Q: How does a small protein grip a site where greasy methionines and tryptophans lie among charged side chains, mostly on loops? The target is a DUF192 domain-containing protein from Phaeodactylibacter, and the binder is a 90-residue minibinder.

Target: MAILALPVVGGLIYMSMPKSTPKASGPQFTKQGTLTFYAEQGDQAISTIDIEIKADDMGRAEGMMWRKSMEDNQGMLFIMERAEPQSFWMRNTYIPLDIIFISEEQRILNIRKNAQPQTLSPQTSQGDAKYVLEVIGGLSDKLGVKPGDRVEFERQ

Starting binder: MRQLYEAARKAVQNGGVIADVMFQGVPVRLDIELKDRGRGAYRLRIRMENLNTGKVQSQYMYAYLSDDEEDNIDILFLVLRSALERFLAQ

A: It has to cover nonpolar surface while leaving polar groups a partner or access to water. Every structure and binding change here is computed, from a model's assessment of each variant's interface, and none is measured.

Q: What does S to G at position 58 of the binder do?

A: S58, on strand 4, only grazes target P85. Predicted binding is much weaker with glycine, and no reliable bound arrangement emerges. So slight a contact doesn't explain that, but glycine's flexibility may destabilize the strand. The starting binder remains the current lead.

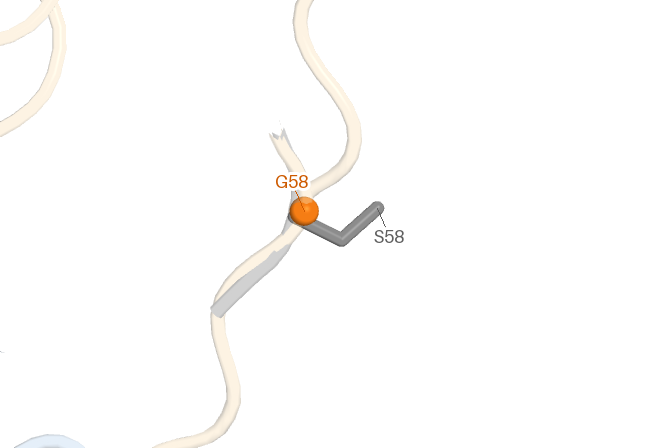
S to G at position 58, overlaid on the earlier pose, with the old side chain gray, the new orange, and target residues, blue in other close-ups, too distant to draw. Here and below, any dashes link polar atoms that lie close in one sampled model; only those that persist from model to model count as bonds in the text.

Q: What about R to M at position 37, Q to V at 59, Y to W at 60 and V to K at 79?

A: R37 forms salt bridges with target D57 and E81, and Q59 hydrogen-bonds to target T124. Y60 lies against target E84 and P85, and V79 against target W89 and P122. This design is predicted to bind far worse and cannot be placed with confidence. Lost salt bridges or a charge beside the target's tryptophan could be responsible.

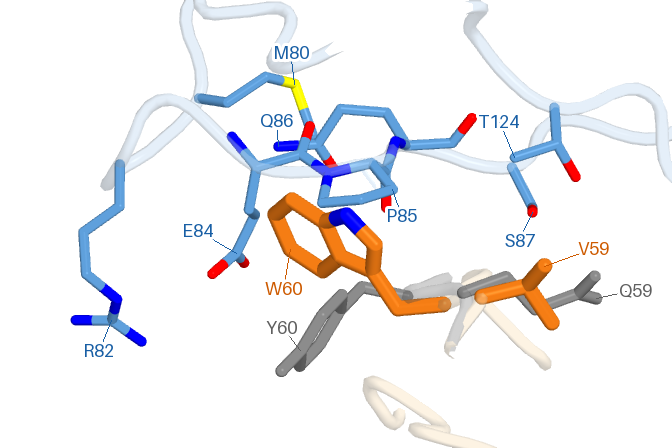
Y to W at position 60 and Q to V at 59, overlaid on the earlier pose near target E84, P85 and T124.

Q: And Y to L at position 64 with S to T at 82?

A: Y64, on strand 4, touches target M58 and A61, while S82, on helix 2, skims target S121 and P122. Predicted binding is much stronger, making this the current lead. L64 keeps those contacts and a backbone hydrogen bond to target R91, and adds target M65 and W66. T82 sits more snugly against its partners. Leucine may fit the nonpolar patch better, though this pair alone cannot assign credit.

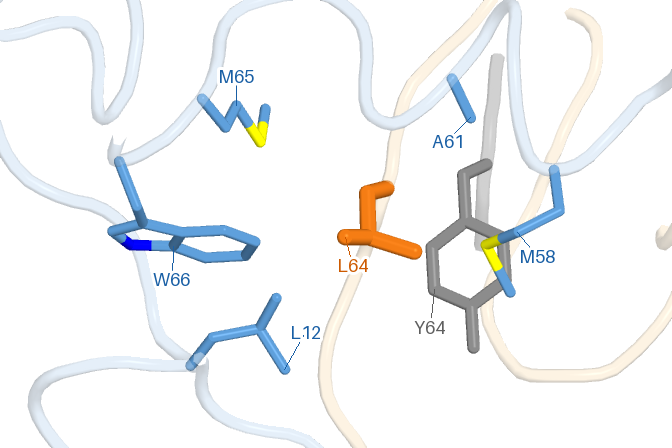
Y to L at position 64, with target M58, A61, M65 and W66.

Q: What happens with L to Q at position 64?

A: L64 nestles among target M58, A61, M65 and W66, and replacing it is expected to hurt badly. Glutamine keeps the backbone bond but, of that patch, touches only A61. Its polar amide probably suits these greasy neighbors poorly.

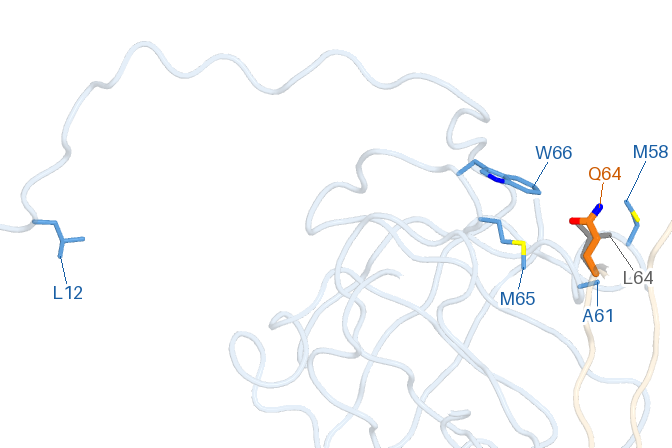
L to Q at position 64, with target M58, A61, M65 and W66.

Q: And going back from T to S at position 82?

A: T82 rests on target S121 and P122. Predicted binding is essentially unchanged, although serine hardly reaches them. That points to L64 as the source of the earlier gain. The current lead keeps T82.

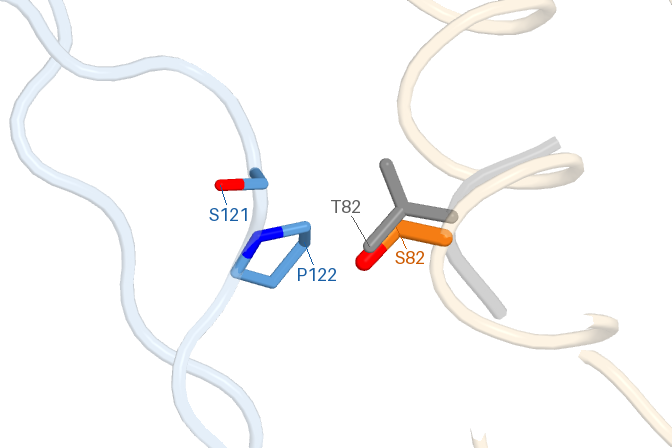
T to S at position 82, with target S121 and P122.

Q: How does L to V at position 64 fare?

A: Leucine spans the patch from target M58 to W66. With valine, predicted binding is weaker. V64 touches target A61 and E62, the binder shifts, and its R39 and A63 lose target M58 and W89, respectively. Valine is nonpolar but seems too short to cover the patch.

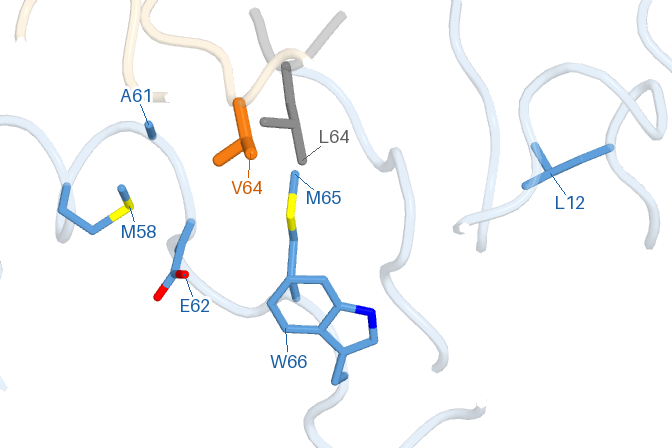
L to V at position 64, with target A61, E62, M65 and W66.

Q: Suppose a design has R to I at position 43, M to S at 61, D to E at 67 and R to K at 86?

A: R43 pairs with target E84, close to the like charge of target R82. M61 touches target S87, W89 and P122, R86 hydrogen-bonds to that proline's backbone, and loop residue D67 has no steady partner. Predicted binding is far weaker, with no dependable pose. Removing the methionine's bulk or the salt bridge may be costly, but neither is tested alone.

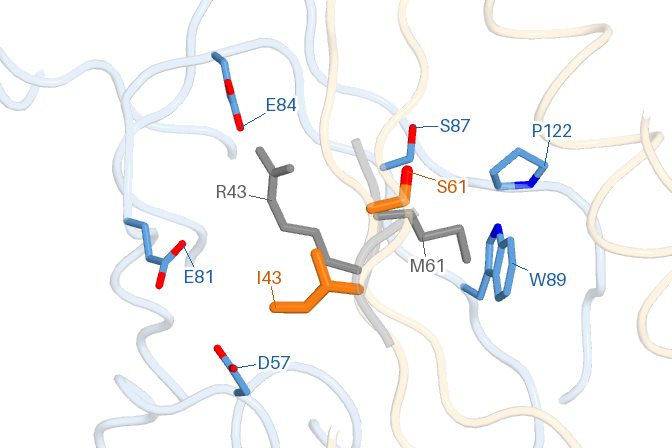
M to S at position 61 and R to I at 43, with target E84, S87, W89 and P122.

Q: What of R to Y at position 39, L to I at 64, F to W at 77 and R to Q at 86?

A: Loop residue R39 leans on target M58, L64 fills its patch, F77 has no lasting contact, and R86 bonds to target P122. Together these are expected to hurt greatly. Y39 only brushes target M58, and I64 trades target M65 and W66 for E62. Q86 keeps the bond, and W77 finds no steady partner. Isoleucine branches near the backbone, like valine, and may fit poorly, though the other substitutions could contribute.

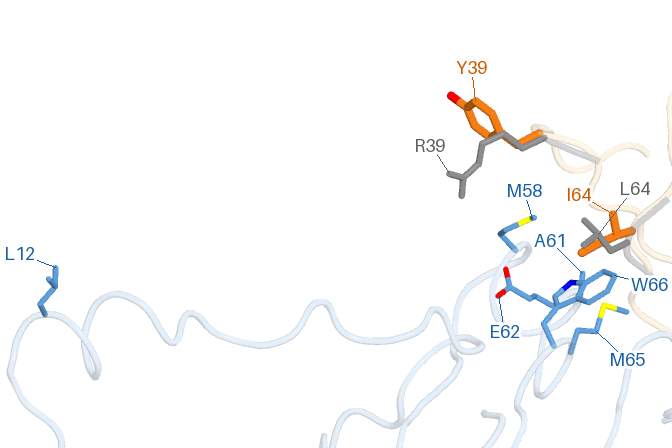
L to I at position 64 and R to Y at 39, with target M58, E62, M65 and W66.

Q: What does Y to S at position 60 change?

A: Y60 lies on target E84 and P85, and its backbone hydrogen-bonds to the backbone of target P85 and S87. Predicted binding stays about level, so Y60 remains. Serine preserves the backbone bonds and hydrogen-bonds to target E84, whose salt bridge passes from binder R43 to R45. The backbone pairing apparently matters more than the ring.

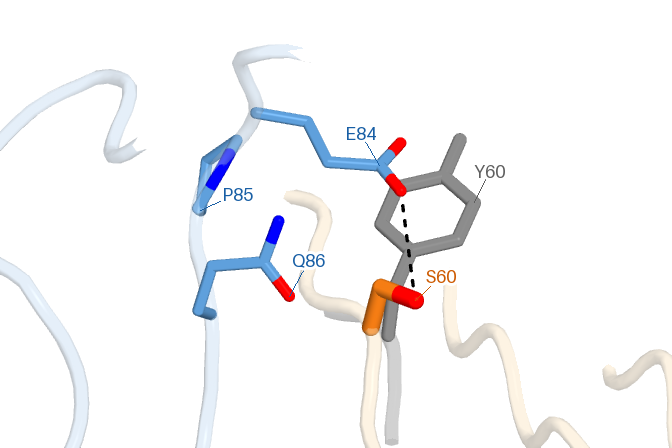
Y to S at position 60, with target E84, P85 and Q86.

Q: And A to V at position 63?

A: A63, on strand 4, touches target W89. The design is predicted to bind better and becomes the current lead. V63 meets the same tryptophan, while binder L78 gains target L120 and binder L64 loses target M65. Valine probably covers more of the ring, and its preference for strands may also help.

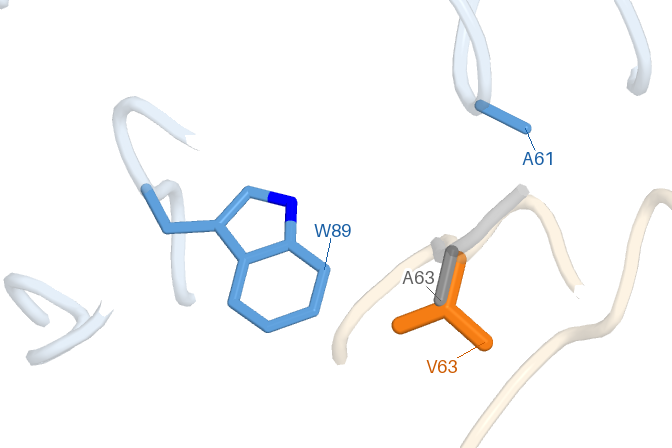
A to V at position 63, with target A61 and W89.

Q: How about Y to A at position 60?

A: The tyrosine still contacts target E84 and P85. Predicted binding is much the same, and the substitution is not carried forward. Alanine retains the E84 contact and the backbone pairing, though binder Q59 loses its bond to target T124. Again the ring looks dispensable.

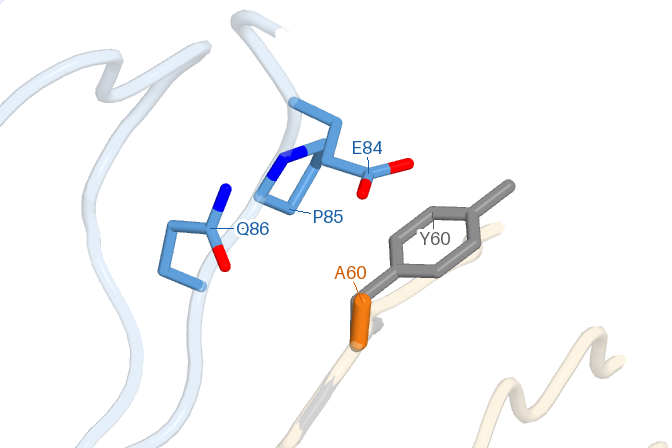
Y to A at position 60, with target E84, P85 and Q86.

Q: What comes of R to N at position 37, M to Y at 61, V to W at 79 and R to W at 86?

A: R37 pairs with target D57 and E81, M61 and V79 both touch target W89 and P122, and R86 bonds to that proline. The design is predicted to bind much worse, and its placement is uncertain. The large rings may crowd one another around the proline, and asparagine cannot form salt bridges.

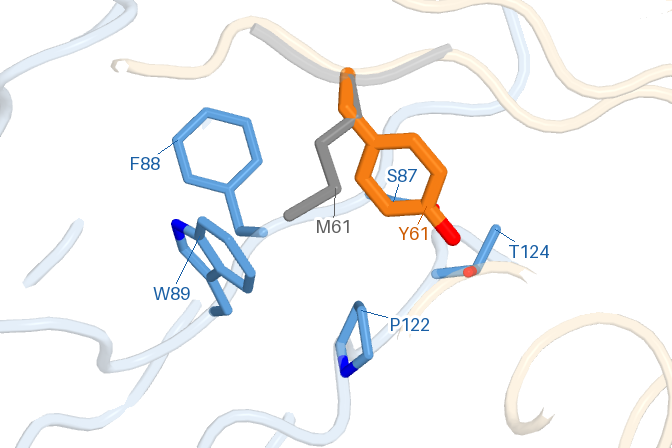
M to Y at position 61, overlaid on the earlier pose near target S87, W89 and P122.

Q: And Q to F at position 59, Y to P at 62, T to S at 82 and R to E at 86?

A: Q59 hydrogen-bonds to target S87 and T124. Y62 touches target D57, R60, A61 and M80, bonding to R60 and E81. T82 and R86 both contact target P122. Predicted binding is stronger, and the current lead takes all these substitutions.

F59 now lies against target P85, S87, P122 and T124, and P62 against target R60, M80 and F88. S82 touches target S121, E86 forms a salt bridge with target R112, and L64 regains target M65. Nonpolar packing and the new charge pair plausibly outweigh the lost hydrogen bonds, but no single substitution can be credited.

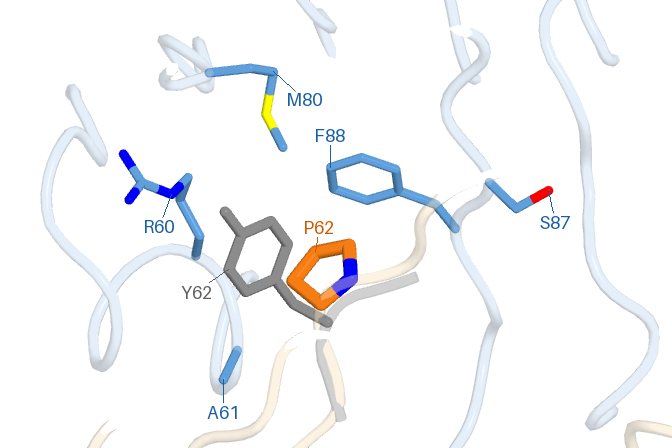
Y to P at position 62, with the old binder overlaid on the new pose near target R60, M80 and F88.

Q: What about Y to K at position 60 with L to Y at 64?

A: Y60 touches target E84 and pairs with the target backbone, while L64 covers its nonpolar patch. Predicted binding is far weaker, leaving no trustworthy pose. Earlier designs make Y64 the likelier cause, although lysine at 60 is untested alone.

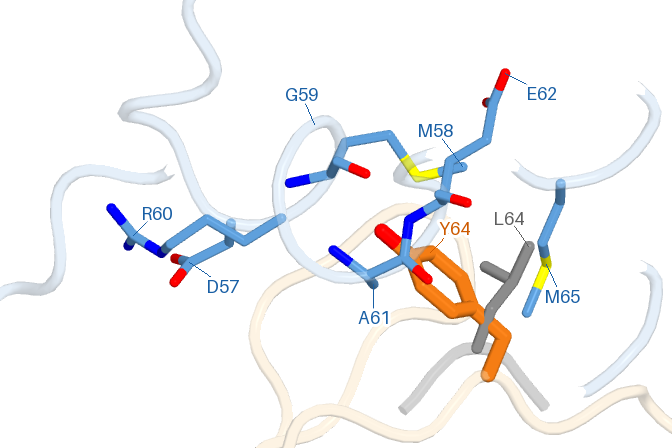
L to Y at position 64, overlaid on the earlier pose near target M58, A61 and M65.

Q: And R to L at position 37, P to A at 62, L to F at 64 and V to A at 79?

A: R37 holds its salt bridges, P62 meets target M80 and F88, L64 occupies its patch, and V79 touches target W89 and P122. This set is expected to hurt severely, and no clear docking emerges. Lost charge pairing, gaps left by the alanines or an oversized ring at 64 could each contribute.

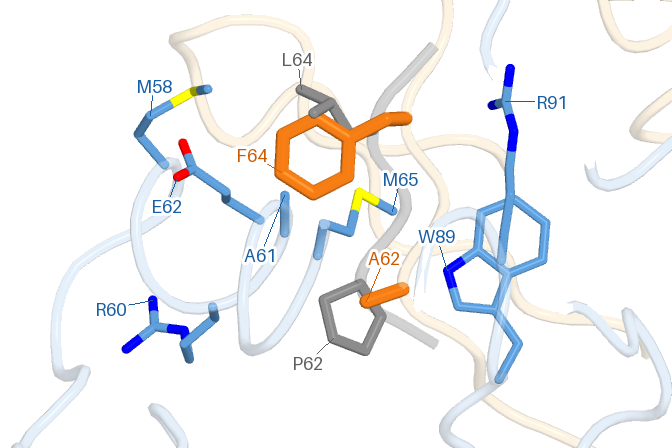
L to F at position 64 and P to A at 62, overlaid on the earlier pose near target M58, R60 and M65.

Q: How does P to Y at position 62 fare with A to V at 83?

A: P62 sits against target R60, M80 and F88, and A83, on helix 2, scarcely reaches target P122. The design is predicted to bind much worse. Y62 recovers its hydrogen bonds but lacks the F88 contact. V83 presses on target P122, which binder F59 loses, and binder A41 and L64 lose target M58 and M65, respectively. Proline may suit this arrangement better, or valine may displace F59.

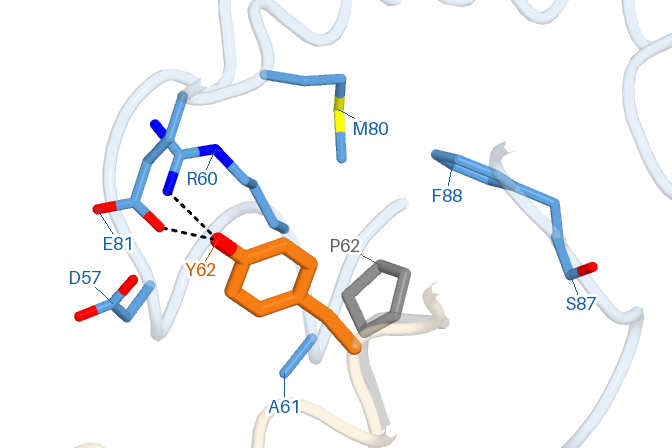
P to Y at position 62, with target R60, M80, E81 and F88.

Q: What do R to K at position 37 and Y to A at 60 do?

A: R37 bridges to target D57 and E81, and Y60 touches target E84. Predicted binding holds roughly steady, so neither substitution is kept. K37 still touches target D57 but forms a salt bridge only with E81, and A60 keeps the backbone pairing. A positive charge at 37 may be enough.

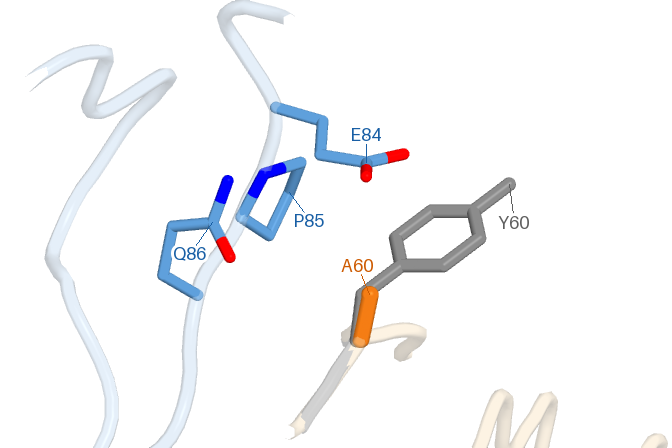
Y to A at position 60, with target E84, P85 and Q86.

Q: Which design ranks highest overall?

A: The current lead, predicted to bind far better than the start. It differs by Q to F at position 59, Y to P at 62, A to V at 63, Y to L at 64 and R to E at 86.

Its sequence: MRQLYEAARKAVQNGGVIADVMFQGVPVRLDIELKDRGRGAYRLRIRMENLNTGKVQSFYMPVLLSDDEEDNIDILFLVLRSALEEFLAQ

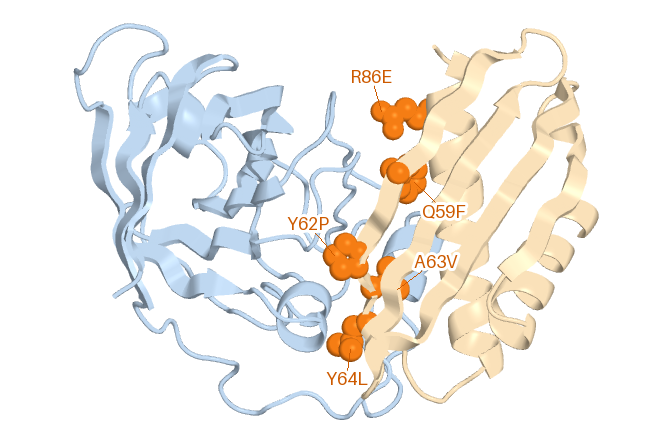
The whole final complex, with the target pale blue, the binder pale orange and side chains that differ from the start as orange spheres.

Q: So what does this target want from a binder?

A: The predictions favor a strand that pairs with the target backbone through position 60, where tyrosine, serine and alanine all serve, and carries well-fitted nonpolar side chains. The clearest preferences are leucine at 64, for target M58, A61, M65 and W66, and valine at 63, for target W89. Binder M61, I75 and V79 also cover that tryptophan, while F59, P62 and E86 are supported as a group. Around this core, binder R37, R43, D71 and E86 meet opposite charges on the target.

The predictions disfavor glutamine, valine or tyrosine at 64 and glycine at 58. Less certainly, since those substitutions come in groups, they also argue against removing the positive charges at 37 and 43 or greatly changing size or polarity at 61 and 79.